# Nanobody changes at a loop and strand of a DUF3088 protein

A loop glutamate, its negative charge set right beside a lysine, was the most distinctive residue of this site on the DUF3088 domain-containing protein from Novispirillum itersonii. The binder was a nanobody (VHH). All structures were computed models, and all effects on binding were predicted from them, not measured.

Target sequence: MARDILYLLHPAFASETGVRQFCPDCMIVEGLLATVPGLREGLDIRYVDFPRPRQAIVDFVGPEKQGCPLLIRDTPQGRTVTEDMTEILTCLVHAHGVPAARGRVVL

Starting nanobody: QVQLQESGGGVVGPGGSLRLACAFSGRTDGLDRLAWFRQTPGEERDFVAAIYPSDGSTSYGDFVEGRFTITRDNAKNTVNLQMNFLKPEDTADYYCAAIYRLTSKSLIIYWGQGTQVTVSS

Here is the predicted structure of the unmutated complex.
């Protein structure tokens, strides 16, 4: 099985109006990548620019789910695609050695 | 449960045409779209075309450049891909796919077995 794929927005980007911003959910993932040994190497991390359509995502899984973070997993049943942060963190904890989240982010 | 059977693959010369067909059997509840993907050896499976059962709208990968047309026959539960002006770069295994909504934020893609298209001189 290929590694799980996680699409993220670049850590800093300009909005439609040119305002510099960051994606809070993507930054949670970046914090985990920076602090959990081996996590980055165990995932296929891909970065996309803010503007839609996010063509790398569209070309890979179609246009329906382009929100980031976006998790793509190949399973025997099929390919799952999710932009649900709860599902993503659950996968990272259970399949990728990430410690359980504490507090309001708890899955 | 969900079954997809592709047919119509084969060998054709550059500039030629092929028509792929996919017989779909499965639940319509939660069905978001029917689609074609393709894969060359050593590469990832790439999106080719989709058709949405809800309104018949379609979408295509950029590389299609107007050469392919996806259609659906609702009475026969088939989805077809008309492929024109074929190039050697179109050589791949072509997979029919059924895409279901799992939640408002997630989907699952089911695959058929694939049909080989070879474009050779």

Numbering is sequential along each chain and follows no antibody scheme. Each design was made from the running best, initially the starting nanobody, and compared with it.

## Design 1: D32L

Binder D32, in CDR1, lay close to the like charge of target E64. With D32L introduced, the predicted affinity for the target rose, and this design became the running best.

The leucine made no steady contact in this model, and binder L107 stopped touching target E64. The gain therefore probably came from removing a repulsion between carboxylates.

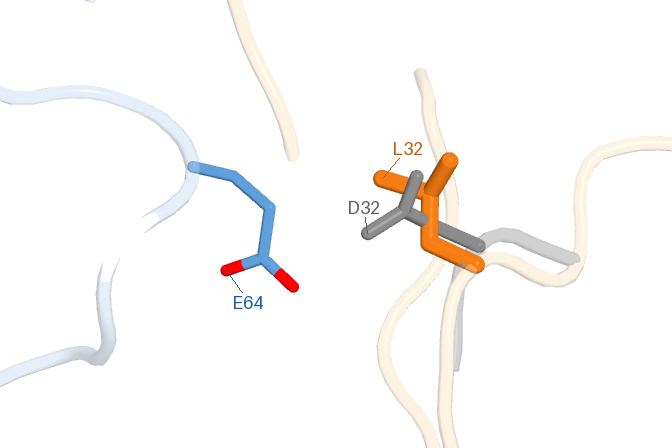
D32L near target E64, with the old side chain in gray, the new one in orange and the target residue in blue. Dashes in these pictures mark polar contacts in a single prediction; the discussion ignores those that don't recur across predictions.

## Design 2: L107K

Binder L107, in CDR3, rested against target K65 and V81 and shared a backbone hydrogen bond with V81. Variant L107K was predicted to be affinity-lowering and was dropped.

The lysine kept those contacts, formed a salt bridge with target E64 and hydrogen-bonded to the target backbone at V61 and E64. These bonds may not have repaid the cost of stripping water from a charge and holding it near target K65.

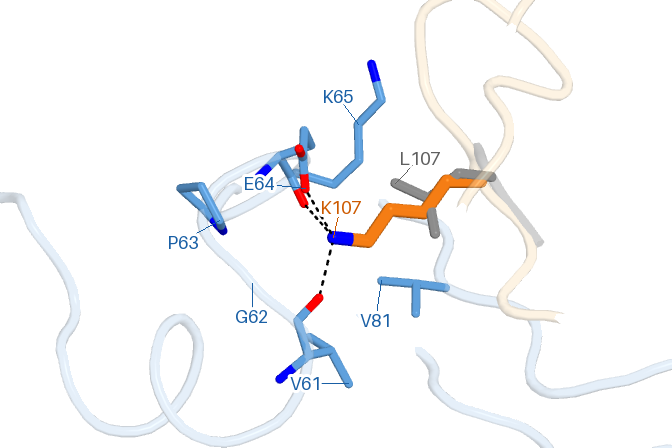
L107K with target V61, E64, K65 and V81.

## Design 3: I109T

Binder I109, in CDR3, lay against target R79, and their backbones were hydrogen-bonded. If I109T was introduced, binding was expected to weaken, so isoleucine stayed.

Threonine kept the backbone bond but lost the packing. Binder L107, I108 and Y110 also lost packing against target V81, G78 and Q77, respectively, although binder D62 gained a hydrogen bond to target D59. The larger, nonpolar isoleucine probably helped seat this whole stretch of CDR3.

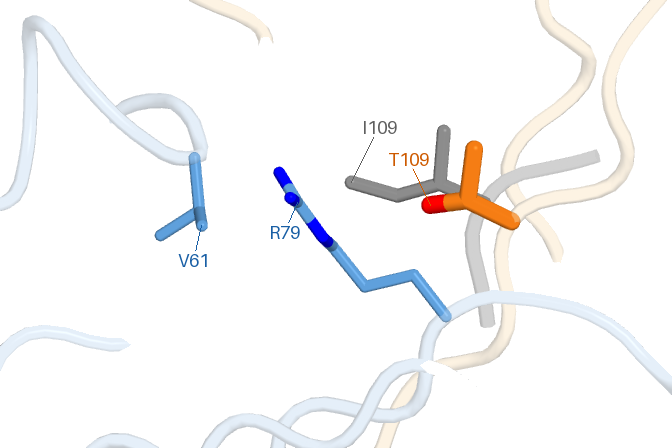
I109T with target V61 and R79.

## Design 4: S106Y

Binder S106, in CDR3, sat against T82 on a target strand. With S106Y introduced, the computed affinity fell, and the running best was unchanged.

The tyrosine touched target T80, T82 and E87 and hydrogen-bonded to E87. Binder K105 found new partners, including a salt bridge to target D84, but lost its backbone bond to target E83, while binder S104 lost its bond to target K65. The ring seems to have made its contacts by displacing its neighbours.

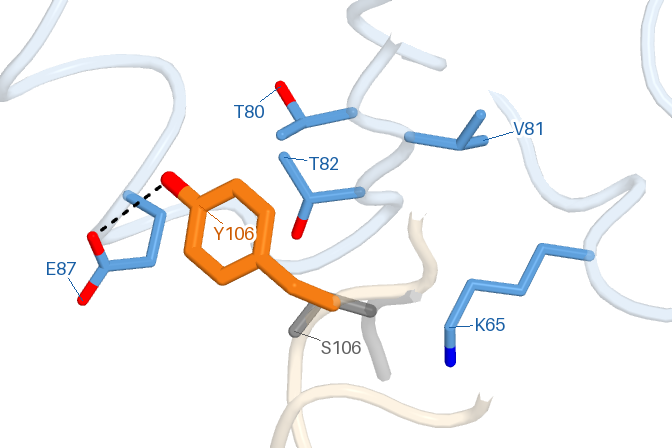
S106Y with target K65, T80, T82 and E87.

## Design 5: S106E

The same binder serine, next to target T82, became glutamate. Variant S106E was modelled as affinity-lowering and was not kept.

The glutamate still touched target T82, and binder K105 gained a hydrogen bond to that residue, so the contacts did not explain the loss. A longer, charged side chain may have fitted poorly here, near acidic target E87.

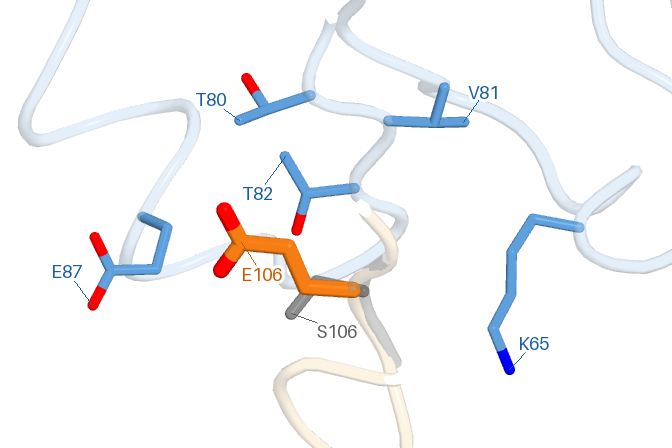
S106E with target K65, T80, T82 and E87.

## Design 6: G30N+P53A+L107Y

Binder G30 in CDR1 and P53 in CDR2 had no steady target contact, while L107 touched target K65 and V81. If G30N+P53A+L107Y was introduced, binding was predicted to improve, and all three changes entered the running best.

Binder N30 and A53 also made no lasting contact. The tyrosine kept the leucine's contacts, leaned on target E64 and hydrogen-bonded to the backbone of target V61. This was the visible difference, but the changes came together and none could be credited alone.

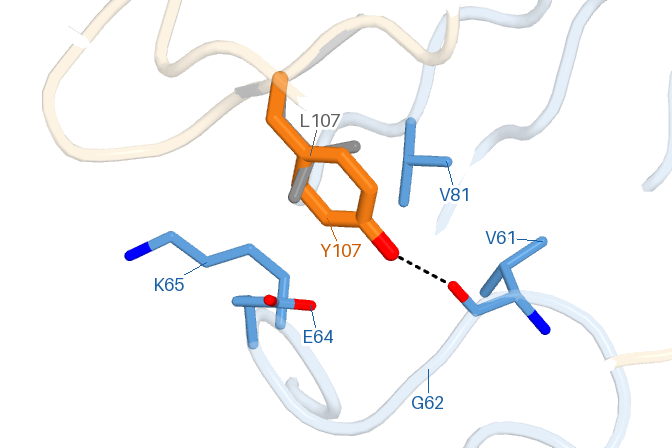
L107Y with target V61, E64, K65 and V81.

## Design 7: Y107F

Binder Y107 hydrogen-bonded to the backbone of target V61 through a hydroxyl that phenylalanine lacks. With Y107F introduced, the predicted affinity held steady, and the running best kept tyrosine.

The phenylalanine lay against target V61, E64, K65 and V81, and binder Y52 came into contact with target E64. The hydroxyl's bond was apparently dispensable, perhaps because packing replaced it.

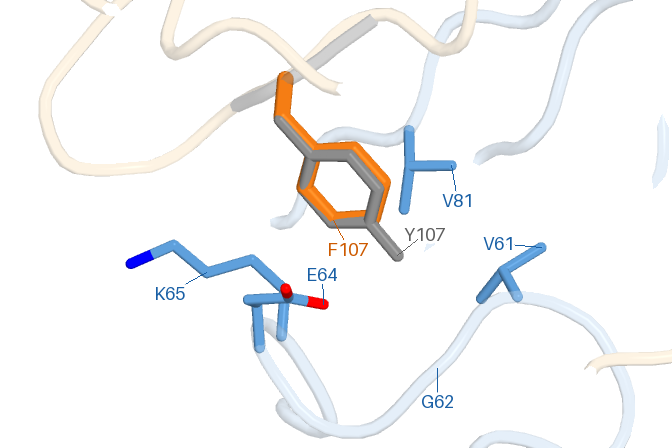
Y107F with target V61, E64, K65 and V81.

## Design 8: R101E

Binder R101, in CDR3, had no stable partner on the target. Variant R101E was predicted to be affinity-preserving and was not carried forward.

The glutamate found no partner either, which probably explains why reversing the charge mattered little. Binder Y52 gained packing and a hydrogen bond with target E64, without evident benefit.

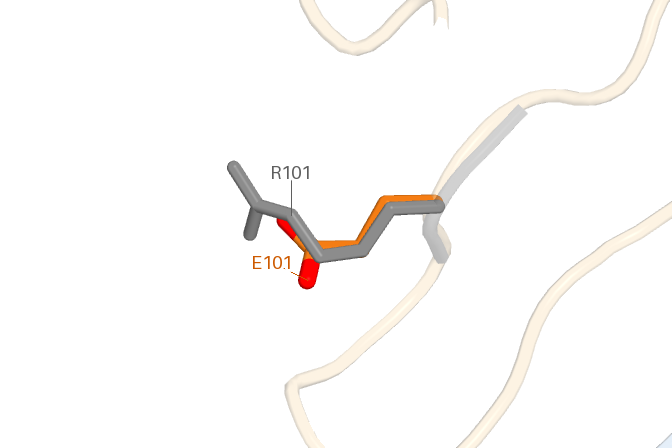
R101E, with no target residue close enough to be drawn.

## Design 9: R33F+L102H+S106Q

Binder R33, in CDR1, formed a salt bridge with target E64 and a hydrogen bond to the backbone of target V61. In CDR3, L102 grazed target T80 and S106 met target T82. If R33F+L102H+S106Q was introduced, binding was expected to weaken greatly, and the design was discarded.

The phenylalanine touched target E64 without the arginine's polar bonds, the histidine made no steady contact, and the glutamine stayed on target T82. Binder Y52 and S59 gained contacts with target E64 and P63, while binder Y110 left target Q77. The earlier losses at position 106 made S106Q a suspect, but its share could not be separated.

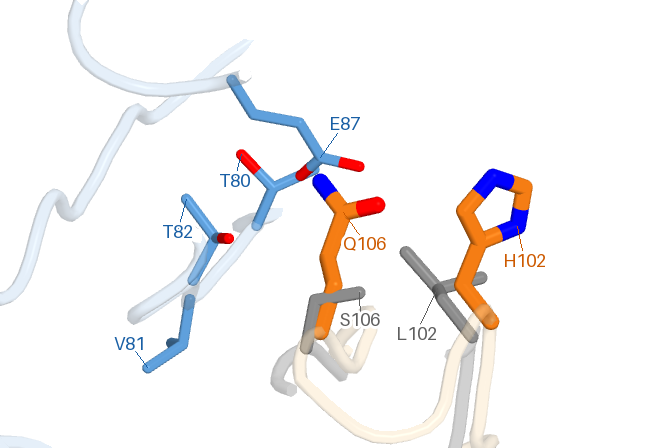
S106Q and L102H with target T80, V81, T82 and E87.

## Design 10: K105R

Binder K105, in CDR3, lay along target E83 and D84, its backbone bonded to that of E83. With K105R introduced, the modelled affinity stayed about level, and lysine was retained.

The arginine kept these contacts and added a hydrogen bond to the backbone of target E83. Such a bond may be worth little where water competes for it.

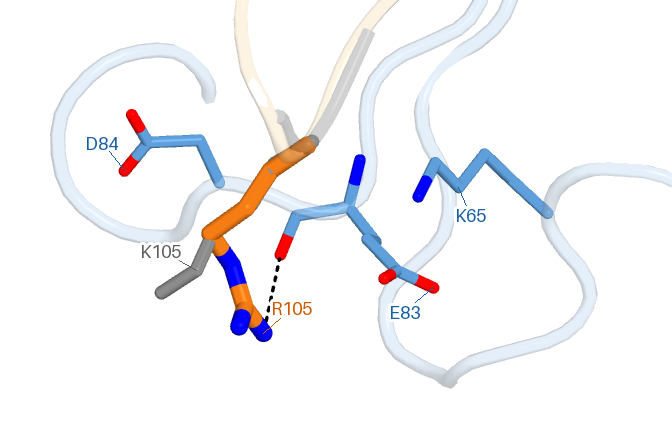
K105R with target K65, E83 and D84.

## Design 11: Y107L

Binder Y107, in contact with target V61, E64, K65 and V81, was returned to leucine, with N30 and A53 left in place. Variant Y107L was computed to be affinity-preserving, and the running best kept tyrosine.

The leucine held only target K65 and V81. Binder I109 gained contact with target V61 as binder F37 lost it, and binder F47 lost its backbone bond to target D59. The tyrosine alone thus seemed not to account for the gain in design 6. G30N or P53A may have contributed, perhaps through loop shape.

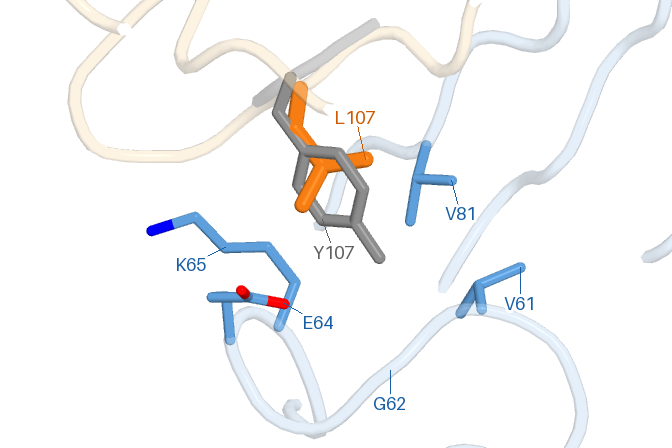
Y107L with target V61, E64, K65 and V81.

## Design 12: S106D+Y107R+I108S

These CDR3 residues ran along the target strand: binder S106 at target T82, Y107 at target V81 and the nearby loop, and I108 at target Q77, G78 and T80. If S106D+Y107R+I108S was introduced, binding was predicted to weaken sharply, and none of the changes was kept.

The nanobody could not be placed reliably on the target, so no new contacts could be read. Adding charges at 106 and 107 while removing nonpolar bulk at 108 plausibly upset the pairing with the strand.

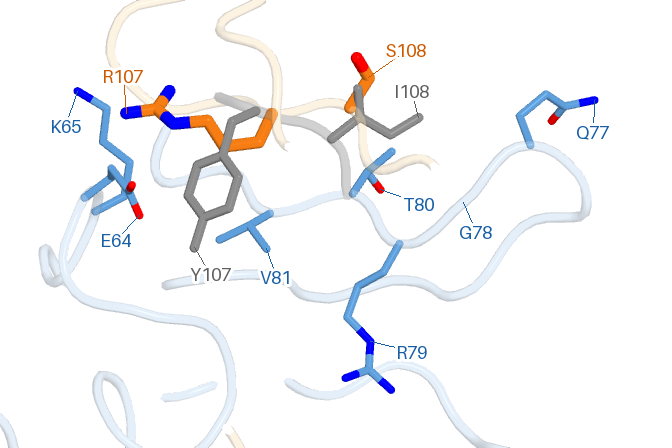
Y107R and I108S, laid onto the earlier design's pose, with target E64, K65 and Q77 through V81.

## Design 13: S106L

Binder S106, against target T82, was exchanged for a branched, nonpolar residue. With S106L introduced, the predicted affinity fell steeply, and serine remained.

The model gave no dependable binding arrangement from which to read a cause. Since aromatic, acidic and aliphatic replacements had each done worse alone, the likeliest inference was that this spot suited a small, neutral, polar side chain.

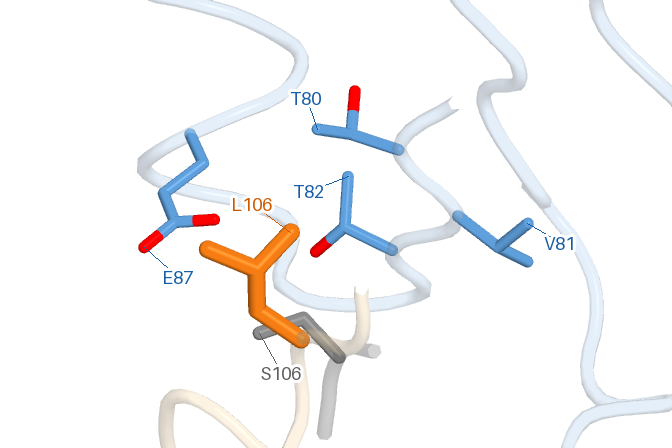
S106L with target T80, V81, T82 and E87.

## Design 14: R33Y

Binder R33 lay against target E64, formed a salt bridge with it and bonded to the backbone of target V61. Variant R33Y was predicted to be affinity-enhancing and became the running best.

The tyrosine kept only the packing against target E64. Binder Y52 now hydrogen-bonded to that glutamate, binder S59 met target P63, and binder E44 was no longer near the like charge of target D44. The ring may have let CDR2 settle against the target loop. Similar CDR2 contacts had appeared with phenylalanine in design 9, where the accompanying changes could have masked a benefit.

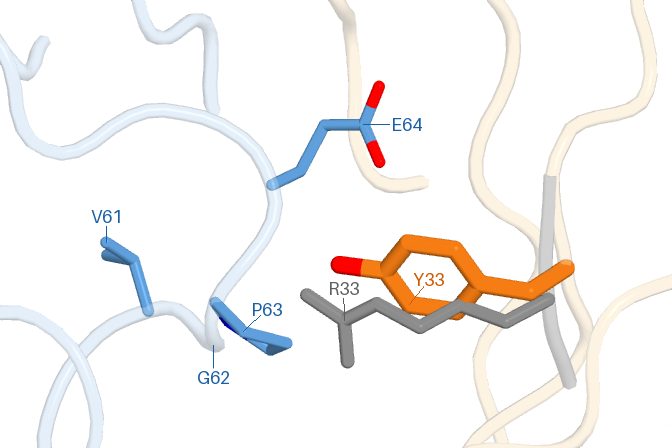
R33Y with target V61, G62, P63 and E64.

## Design 15: Y110V

Binder Y110, at the end of CDR3, rested on target Q77. If Y110V was introduced, binding was expected to stay about the same, and the change was not adopted.

The valine only brushed target Q77, and binder E44 again lay near target D44. The ring's contact with a flexible loop glutamine probably contributed little.

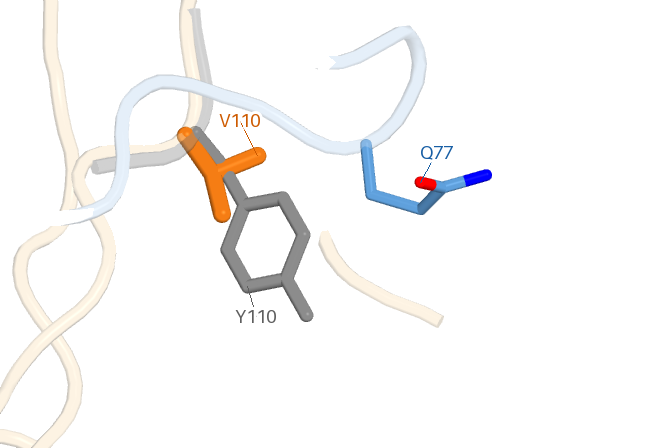
Y110V with target Q77.

## Design 16: Y110S

The same binder tyrosine, beside target Q77, became a small polar residue. With Y110S introduced, the computed affinity held steady, and the running best stood.

Like valine, serine hardly reached target Q77, and binder E44 returned to the vicinity of target D44. Neither size nor polarity seemed to matter much at position 110.

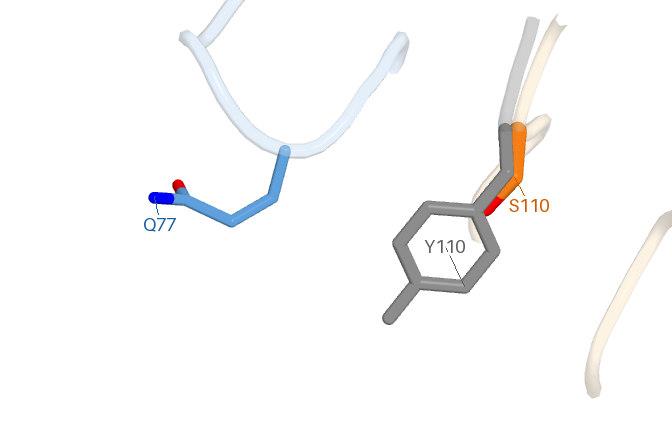
Y110S with target Q77.

## Design 17: K105E

Binder K105 touched the acidic target residues E83 and D84 and shared a backbone bond with E83. Variant K105E was modelled as affinity-preserving and was not taken forward.

The glutamate kept the packing and the backbone bond, despite placing a like charge near target D84. With lysine, arginine and glutamate faring alike, this position probably worked through its backbone and the stem of its side chain more than through charge.

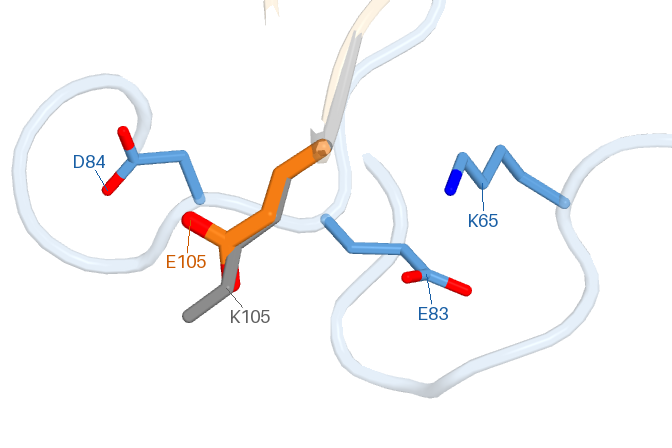
K105E with target K65, E83 and D84.

## Design 18: L102I

Binder L102, in CDR3, made only glancing contact with target T80. If L102I was introduced, binding was predicted to remain much the same, so leucine was kept.

The isoleucine had no steady target contact. There was probably little to lose at so peripheral a position.

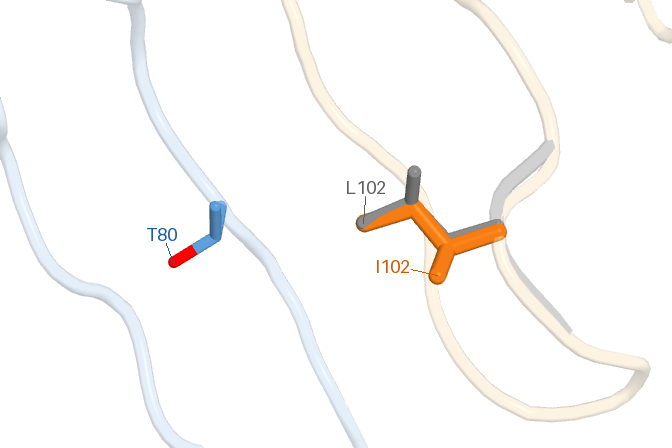
L102I with target T80.

## The final design: G30N+D32L+R33Y+P53A+L107Y

Design 14 was the overall best, with predicted binding far better than that of the starting nanobody.

Final sequence: QVQLQESGGGVVGPGGSLRLACAFSGRTDNLLYLAWFRQTPGEERDFVAAIYASDGSTSYGDFVEGRFTITRDNAKNTVNLQMNFLKPEDTADYYCAAIYRLTSKSYIIYWGQGTQVTVSS

In its confidently modelled interface, binder L32, Y33, Y52 and Y107 gathered around target E64, while CDR3 paired with the target strand.

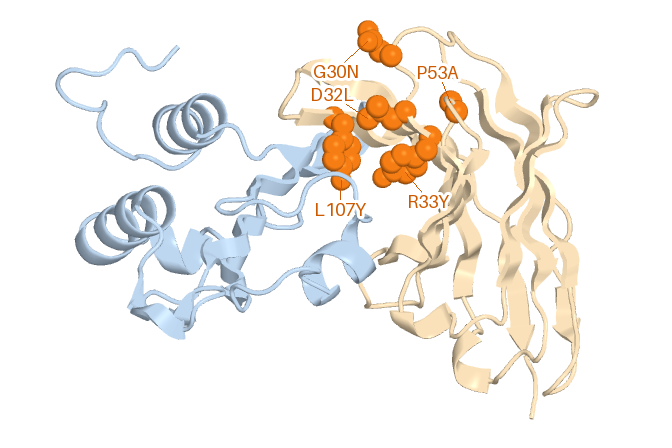
The whole final complex, with the target in pale blue, the binder in pale orange and the side chains that differ from the start as orange spheres.

## What this target wanted from a binder

The predictions favored an intact backbone pairing of binder positions 105, 107 and 109 with target E83, V81 and R79. Within that stretch they preferred a small serine at 106, an uncharged leucine, phenylalanine or tyrosine at 107, and isoleucine over threonine at 109. Binder I108 and framework residues F37, E44, F47 and W111 also lined the interface, but none was changed alone.

Around target E64, the predictions favored leucine over aspartate at binder position 32 and tyrosine over arginine at 33, even at the cost of a salt bridge. Binder N30 and A53 were carried along without their contributions being isolated, and positions 101, 102, 105 and 110 tolerated the single changes tried.

The predictions disfavored an acid at binder position 32, a larger side chain at 106, a positive charge at 107 and lost nonpolar packing at 109. An added hydrogen bond or salt bridge was, by itself, a poor guide to better predicted binding.